Interviewer: The target is a non-haem dioxygenase N-terminal domain-containing protein from Pentapetalae.

Target sequence: MPMLALPSLQPPPSMDHQTEQKPLVFDASVLRYESNVPAQFIWPEDEKPCAEPPPPLLVHPIDLGAVLSGDPLAISNATRLVNDACQKHGFFLVVNHGVNSQLIKEAHKNIDFFFGMPLSEKQRAQRKPGDHCGYASSFTGRFSSKLPWKETLSFRYCSDHQSSNIVENYFVNVMGEEFRQFGRLYQDYCEAMSTLSLGIMELLG

Starting nanobody, numbered sequentially like the target: EVQLVESGGGVVQPGGSLRLSCVASRIDYDLNLAAWYRQTPGNQRDWLATIIGEDSTDYADSVKGRFTVSRDNAKNTVYLQMNSLRPEDTALYYCRDLINSYWGQGTLVTVSS

The two are predicted to dock like this:
Amino acid sequence: MPMLALPSLQPPPSMDHQTEQKPLVFDASVLRYESNVPAQFIWPEDEKPCAEPPPPLLVHPIDLGAVLSGDPLAISNATRLVNDACQKHGFFLVVNHGVNSQLIKEAHKNIDFFFGMPLSEKQRAQRKPGDHCGYASSFTGRFSSKLPWKETLSFRYCSDHQSSNIVENYFVNVMGEEFRQFGRLYQDYCEAMSTLSLGIMELLG
Amino acid sequence: EVQLVESGGGVVQPGGSLRLSCVASRIDYDLNLAAWYRQTPGNQRDWLATIIGEDSTDYADSVKGRFTVSRDNAKNTVYLQMNSLRPEDTALYYCRDLINSYWGQGTLVTVSS
Repeated sequence: MPMLALPSLQPPPSMDHQTEQKPLVFDASVLRYESNVPAQFIWPEDEKPCAEPPPPLLVHPIDLGAVLSGDPLAISNATRLVNDACQKHGFFLVVNHGVNSQLIKEAHKNIDFFFGMPLSEKQRAQRKPGDHCGYASSFTGRFSSKLPWKETLSFRYCSDHQSSNIVENYFVNVMGEEFRQFGRLYQDYCEAMSTLSLGIMELLG
Repeated sequence: EVQLVESGGGVVQPGGSLRLSCVASRIDYDLNLAAWYRQTPGNQRDWLATIIGEDSTDYADSVKGRFTVSRDNAKNTVYLQMNSLRPEDTALYYCRDLINSYWGQGTLVTVSS
């Protein structure tokens, strides 16, 4: 069962004023297979290490099997673990969550396709100055041939009933009509993640 | 280094049907995210249809209901089934790999009485 990373649902401190739920910014780069496989689960048995590997980010997934069946002890334990993870990292990882596995598989597969596109195609979604969303590539600029190239893609999602299709429309707007179904995939993924995350928070209290 | 090869074009009467095929020049190339376009002389290529994977499809309004894009995973081949063809469907038809932006050479479809 694939792991899912769920964002924290705790409101920001400014939630005291009467505002509609604002769009979230989803970082789709977390869906890349390379970024979702901790380094300690991948090693080349035939390759001699040249330098010590960086410490892996160790985040323990929370098993939702008994939580979703209503076990009170599992609910109590998961509540503590979710709260701890949200405070430490701003997100938590879950397994046995019941989200459609094909949707998860397609979301991972297709984000890898996006990042494998030629740069000129990815730049159709280029982040504009002053915007938090879009495609961006990180380049340190010191010794360009020696430093890792990092790429990100982020876009707004809102679970508000009046903002349906915001992700689908984003991809049509920046990549063209031929990408409507690509955008629909990530709209459905974001909806599934939001529904699961809110349901977990209601169940855990 | 990868070329897409379209086939199945030809001359057909109005109301007729044709099925176009698209394969990659390398048999092991995965054509997972593909689209069809067409072009008339002096104009830009017009998007017609997109397929992701096996059955996630979308169509331009001008062809919706008449054209169907599909995939045969066993043959790694993308198809465009064109029904109820009209003279205005006369064009060069191109397959495009959206992942790497590879294009085919085009296959000519002529609809004339």

Designer: Every structure here, and every gain, loss or tie, is computed rather than measured.

Interviewer: Would Asp58Lys, in CDR2, make the binder better?

Designer: Probably not; it looks far worse. The binder's Asp58 forms a salt bridge with the target's Arg180 and rests against Gln181. With lysine, no reliable binding pose emerges, plausibly because two positive charges now meet.

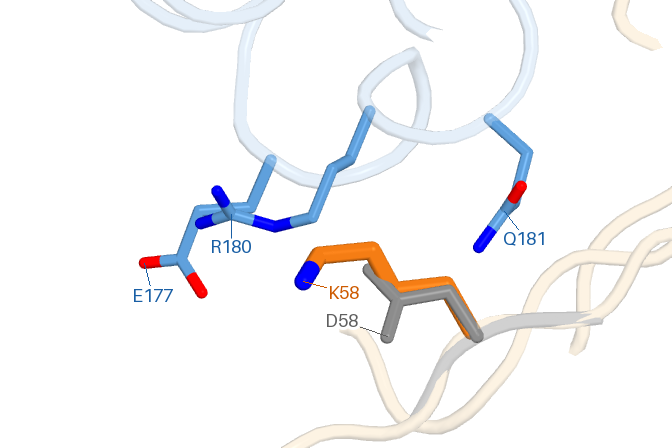
Asp58Lys overlaid on the parent's pose near target Glu177, Arg180 and Gln181, with the old side chain gray, the new one orange and target residues blue. Each close-up shows one of several predicted models, with close polar atoms joined by dashes; a bond that most other predictions lack is treated as absent in the text.

Interviewer: What does Leu33Met, in CDR1, do to binding?

Designer: Predicted binding becomes stronger. Leucine only grazes the target's Phe179 and Phe182, while methionine settles against both and Phe113. Its longer, flexible chain probably fits this aromatic cluster better. The binder's Ser101 also gains a hydrogen bond to target Glu121. Met33 joins the parent sequence.

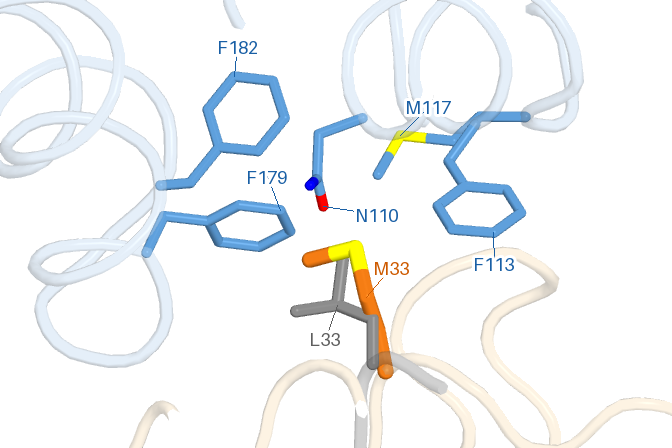
Leu33Met with target Phe113, Phe179 and Phe182.

Interviewer: Does the CDR3 variant Leu98Phe retain less affinity than the parent sequence?

Designer: Yes, far less is predicted. Leu98 lies against the target's Glu178 and Phe179, and phenylalanine leaves the placement uncertain. The ring may not fit that space.

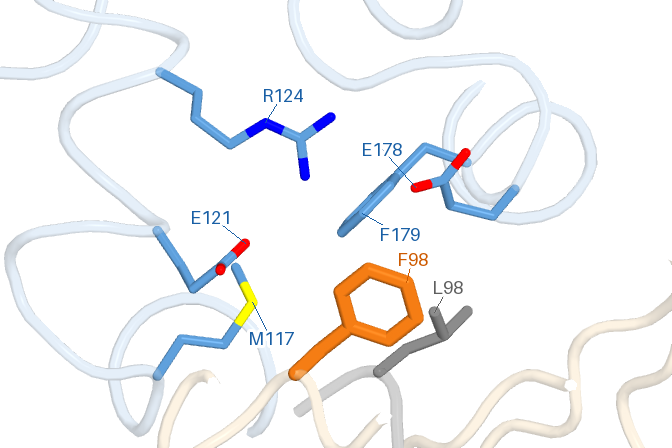
Leu98Phe with target Glu178 and Phe179.

Interviewer: Would Ile99Leu, next door, improve the binder?

Designer: Probably not; it looks much worse. Ile99 sits on the target's Phe113, and the leucine candidate has no dependable pose. The two are equally large and similarly hydrophobic, so the position of the branch may matter.

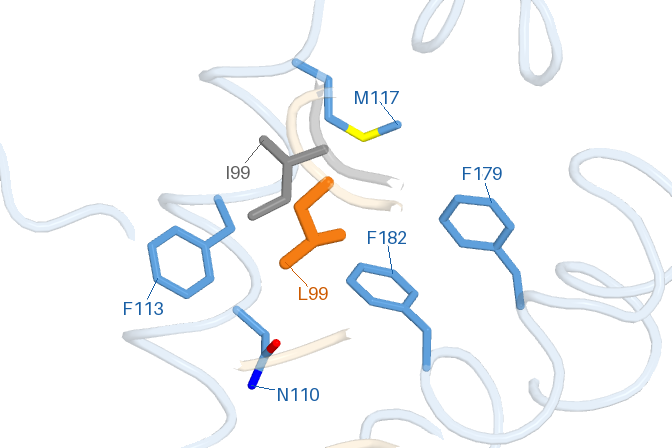
Ile99Leu with target Phe113 and its neighbours.

Interviewer: What consequence does Asn100Lys, also in CDR3, have?

Designer: Binding is predicted to strengthen. Asparagine brushes the target's Gly116 and Pro118, and lysine brushes only Pro118, so the contacts don't explain the gain. Lys100 is carried forward alongside Met33.

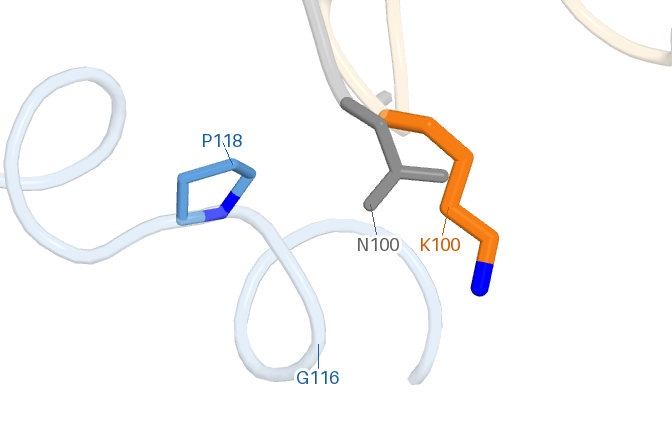
Asn100Lys with target Gly116 and Pro118.

Interviewer: Does Ser101Glu leave less affinity than the parent sequence has?

Designer: Yes, much less is expected. Ser101, in CDR3, touches and hydrogen-bonds to the target's Glu121. Glutamate gives no convincing pose, likely because it brings a larger, negative side chain up to another acid.

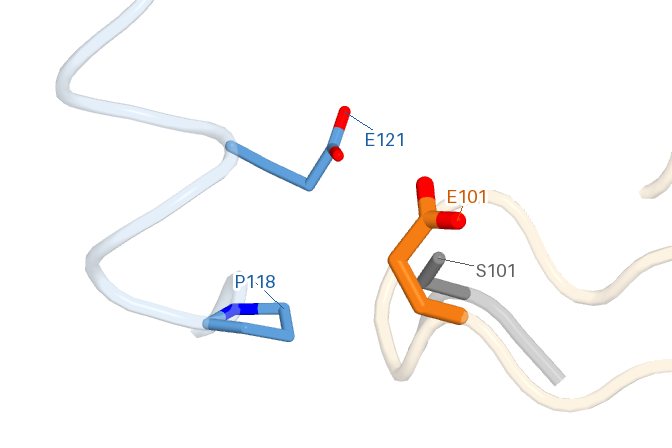
Ser101Glu with target Pro118 and Glu121.

Interviewer: Would Leu98Asp make a better binder?

Designer: Probably not; it looks far worse, and the complex cannot be placed with confidence. Aspartate would remove leucine's hydrophobic contact with target Phe179 and put a negative charge beside Glu178. Either could be costly.

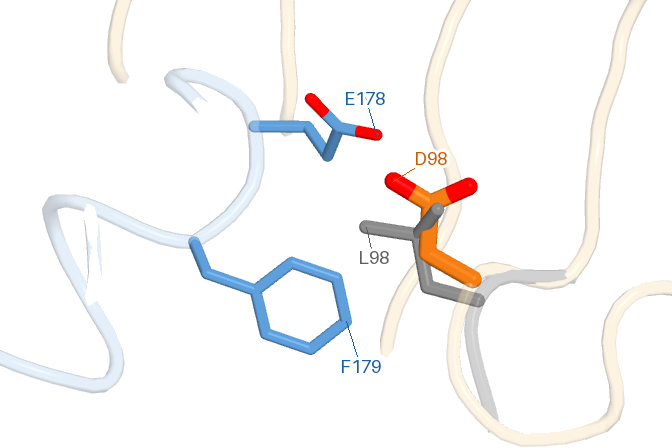
Leu98Asp overlaid on the parent's pose near target Glu178 and Phe179.

Interviewer: How does Leu98Ile affect binding?

Designer: Predicted binding becomes much weaker. Isoleucine still meets the target's Glu178 and Phe179, so the contacts don't account for the drop. Together with the phenylalanine and aspartate results, it suggests the site needs leucine's particular shape.

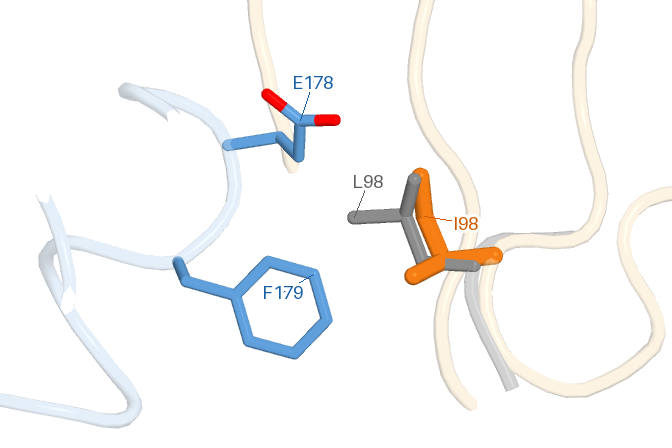
Leu98Ile with target Glu178 and Phe179.

Interviewer: Does Asn32Tyr, in CDR1, retain less affinity than the parent sequence?

Designer: No, it is predicted to hold more. In the parent, asparagine just leans on the target's Phe113. Tyrosine keeps that contact, lies against Lys109 and hydrogen-bonds to Glu106 and Asn110. A ring with a polar tip seems suited to this partly hydrophobic, partly polar helix face. The parent sequence now carries Tyr32, Met33 and Lys100.

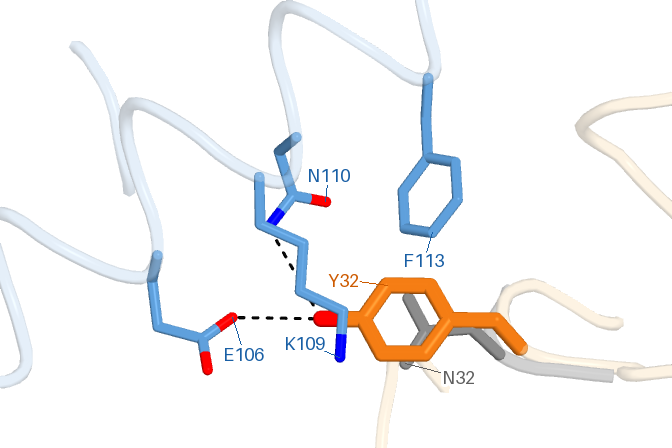
Asn32Tyr with target Glu106, Lys109, Asn110 and Phe113.

Interviewer: Would Asp58Tyr help the binder?

Designer: Probably not; it looks much worse, with no trustworthy pose. Tyrosine cannot replace aspartate's salt bridge to target Arg180. Since a neutral residue fares as poorly as lysine, losing the negative charge may be damaging enough without any repulsion.

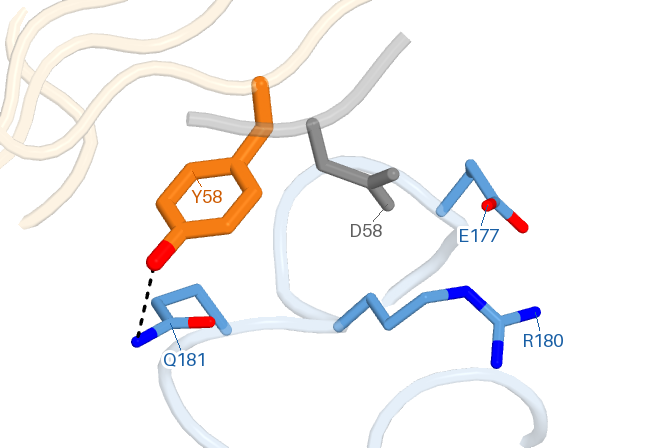
Asp58Tyr with target Glu177, Arg180 and Gln181.

Interviewer: What does Arg96Met, in CDR3, mean for binding?

Designer: Modelled binding becomes far weaker. Arg96 forms salt bridges with the target's Glu121 and Glu178, despite the like charge of Arg124 nearby. Methionine is long but uncharged and makes no lasting contact. The binder's Leu98 also loses Phe179, and Ser101 no longer presses on Glu121, though Ser56 gains a backbone hydrogen bond with target Gln181.

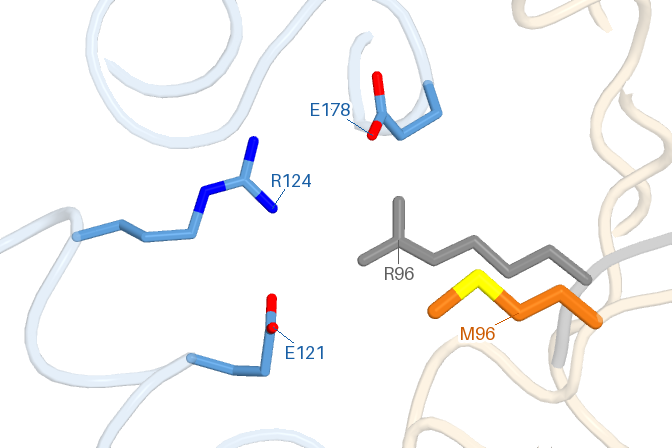
Arg96Met with target Glu121, Arg124 and Glu178.

Interviewer: Does the CDR2 variant Ile52Leu have less affinity than the parent sequence?

Designer: No, it is predicted to keep about the same. Isoleucine contacts the target's Gln181 and Phe182. Leucine keeps only Phe182, which the binder's Met33 stops touching. This spot seems to tolerate a change of branching, but the parent keeps Ile52.

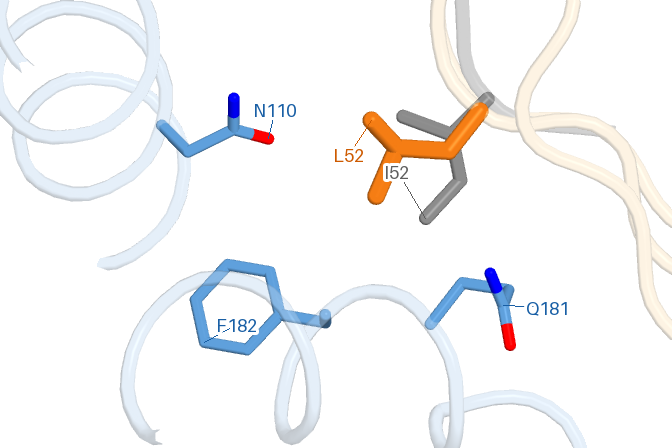
Ile52Leu with target Asn110, Gln181 and Phe182.

Interviewer: Would Asp30Ser, in CDR1, make the binder better?

Designer: Probably not; it looks essentially unchanged. Neither residue has a consistent contact with the target, which may explain the tolerance. The binder's Met33 picks up target Asn110, and Lys100 hydrogen-bonds to the Gly116 backbone, without evident benefit. Asp30 stays.

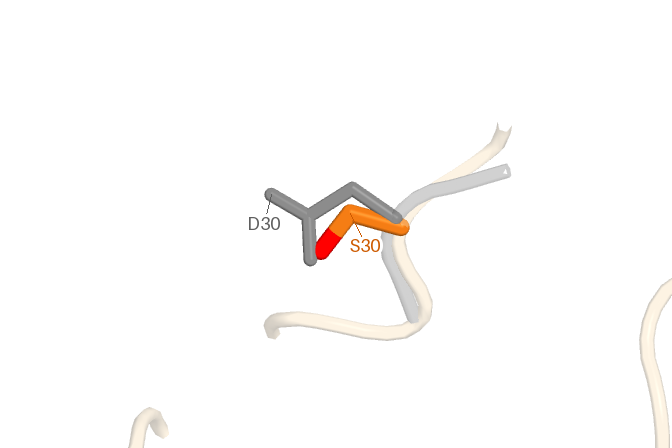
Asp30Ser, with no target residue close enough to be drawn.

Interviewer: What effect does Tyr32Phe have on binding?

Designer: Binding is predicted to weaken. The ring still rests on the target's Lys109 and Phe113, but the hydrogen bonds to Glu106 and Asn110 disappear. The binder's Met33 and Ile52 also lose Phe182, while Ser56 gains a backbone hydrogen bond with Gln181. The mutation removes only the hydroxyl, so that group appears to matter.

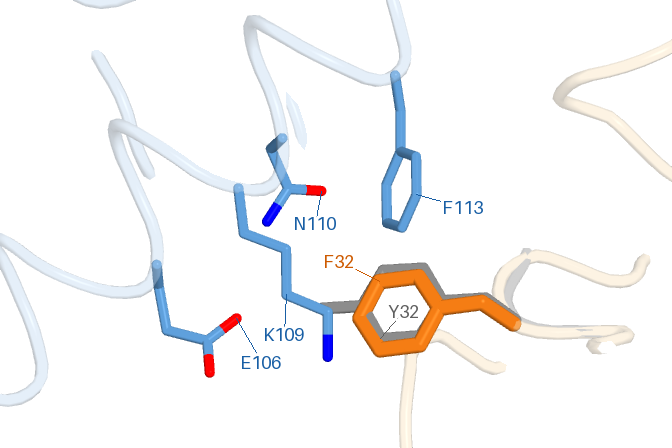
Tyr32Phe with target Glu106, Lys109, Asn110 and Phe113.

Interviewer: Does Arg96Ser retain less affinity than the parent sequence?

Designer: Yes, far less is predicted. Short, neutral serine has no stable hold on the target, so the bridges to Glu121 and Glu178 go. The binder's Ile52 also loses Phe182. New backbone hydrogen bonds linking binder Ser56 and Asp58 to target Gln181 apparently cannot compensate.

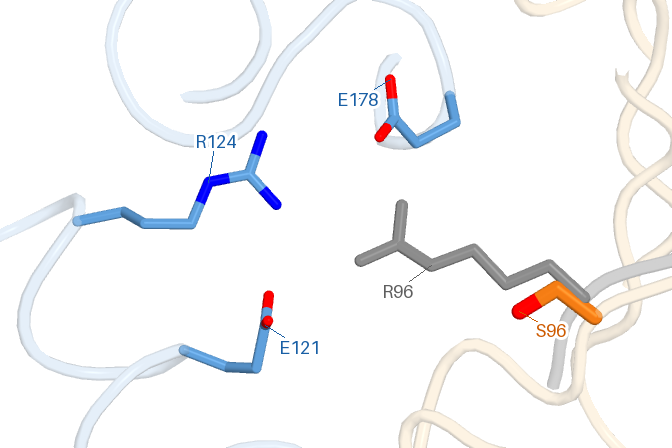
Arg96Ser with target Glu121, Arg124 and Glu178.

Interviewer: Would Arg96Asn be an improvement?

Designer: Probably not; it looks far worse. Asparagine also keeps no regular target contact, while the other contacts hold. That points to the lost salt bridges as the cost shared with methionine and serine.

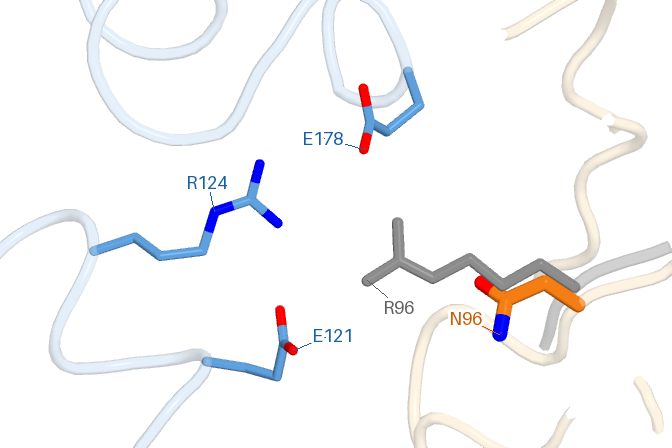
Arg96Asn with target Glu121, Arg124 and Glu178.

Interviewer: How does binding respond to Tyr32Thr?

Designer: Predicted binding becomes weaker. Threonine touches the target's Phe113 but loses Lys109 and both hydrogen bonds. Contacts elsewhere shift as they do with phenylalanine. Threonine has a hydroxyl, but probably lacks the length to bring it to Glu106 and Asn110.

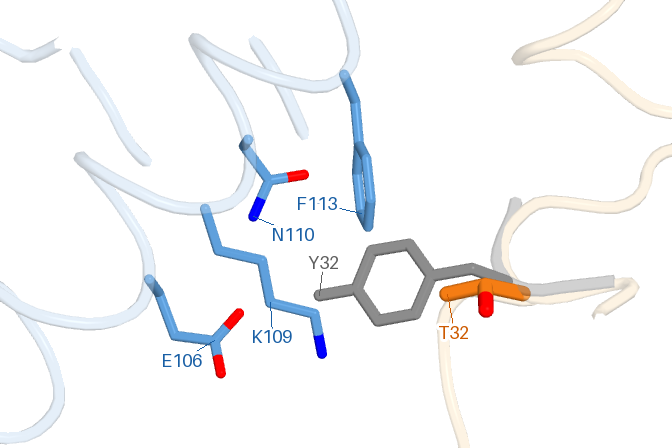
Tyr32Thr with target Glu106, Lys109, Asn110 and Phe113.

Interviewer: Which candidate is best overall?

Designer: The one combining Leu33Met, Asn100Lys and Asn32Tyr. It is predicted to bind far better than the starting design, with moderate confidence in the modelled interface.

Its sequence is: EVQLVESGGGVVQPGGSLRLSCVASRIDYDLYMAAWYRQTPGNQRDWLATIIGEDSTDYADSVKGRFTVSRDNAKNTVYLQMNSLRPEDTALYYCRDLIKSYWGQGTLVTVSS

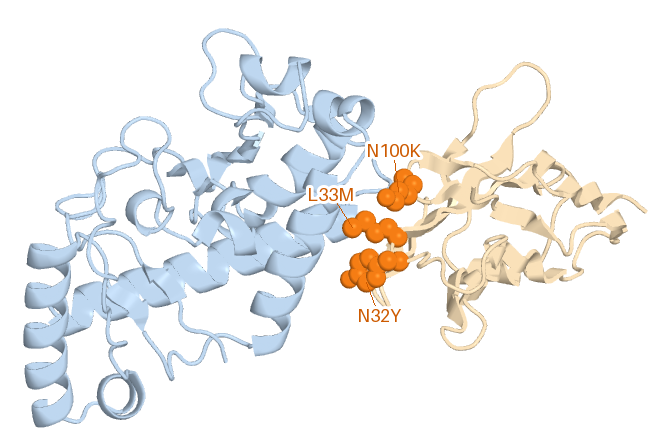
The final complex, with the target pale blue, the binder pale orange and side chains that differ from the start as orange spheres.

Interviewer: What does this target want from a binder?

Designer: The predictions favor complementary charges: binder Arg96 between target Glu121 and Glu178, and Asp58 against Arg180. Small, polar Ser101 also suits Glu121.

They favor closely fitted hydrophobic side chains on the target's phenylalanines: Leu98 at Phe179, Ile99 at Phe113 and Met33, which in the final model rests on Phe182 alone. Position 52 accepts isoleucine or leucine. Position 32 does best with tyrosine, whose ring covers Lys109 and Phe113 while its hydroxyl reaches Glu106 and Asn110. Lysine is preferred to asparagine at 100, for unclear reasons.

The binder's Tyr37, Trp47 and Thr50 surround target Glu178, and Ser56 hydrogen-bonds to Gln181, though these positions are untested. The predictions argue against removing the charge at 58 or 96, placing acids at 98 or 101, and assuming that similar hydrophobic residues are interchangeable at 98 or 99.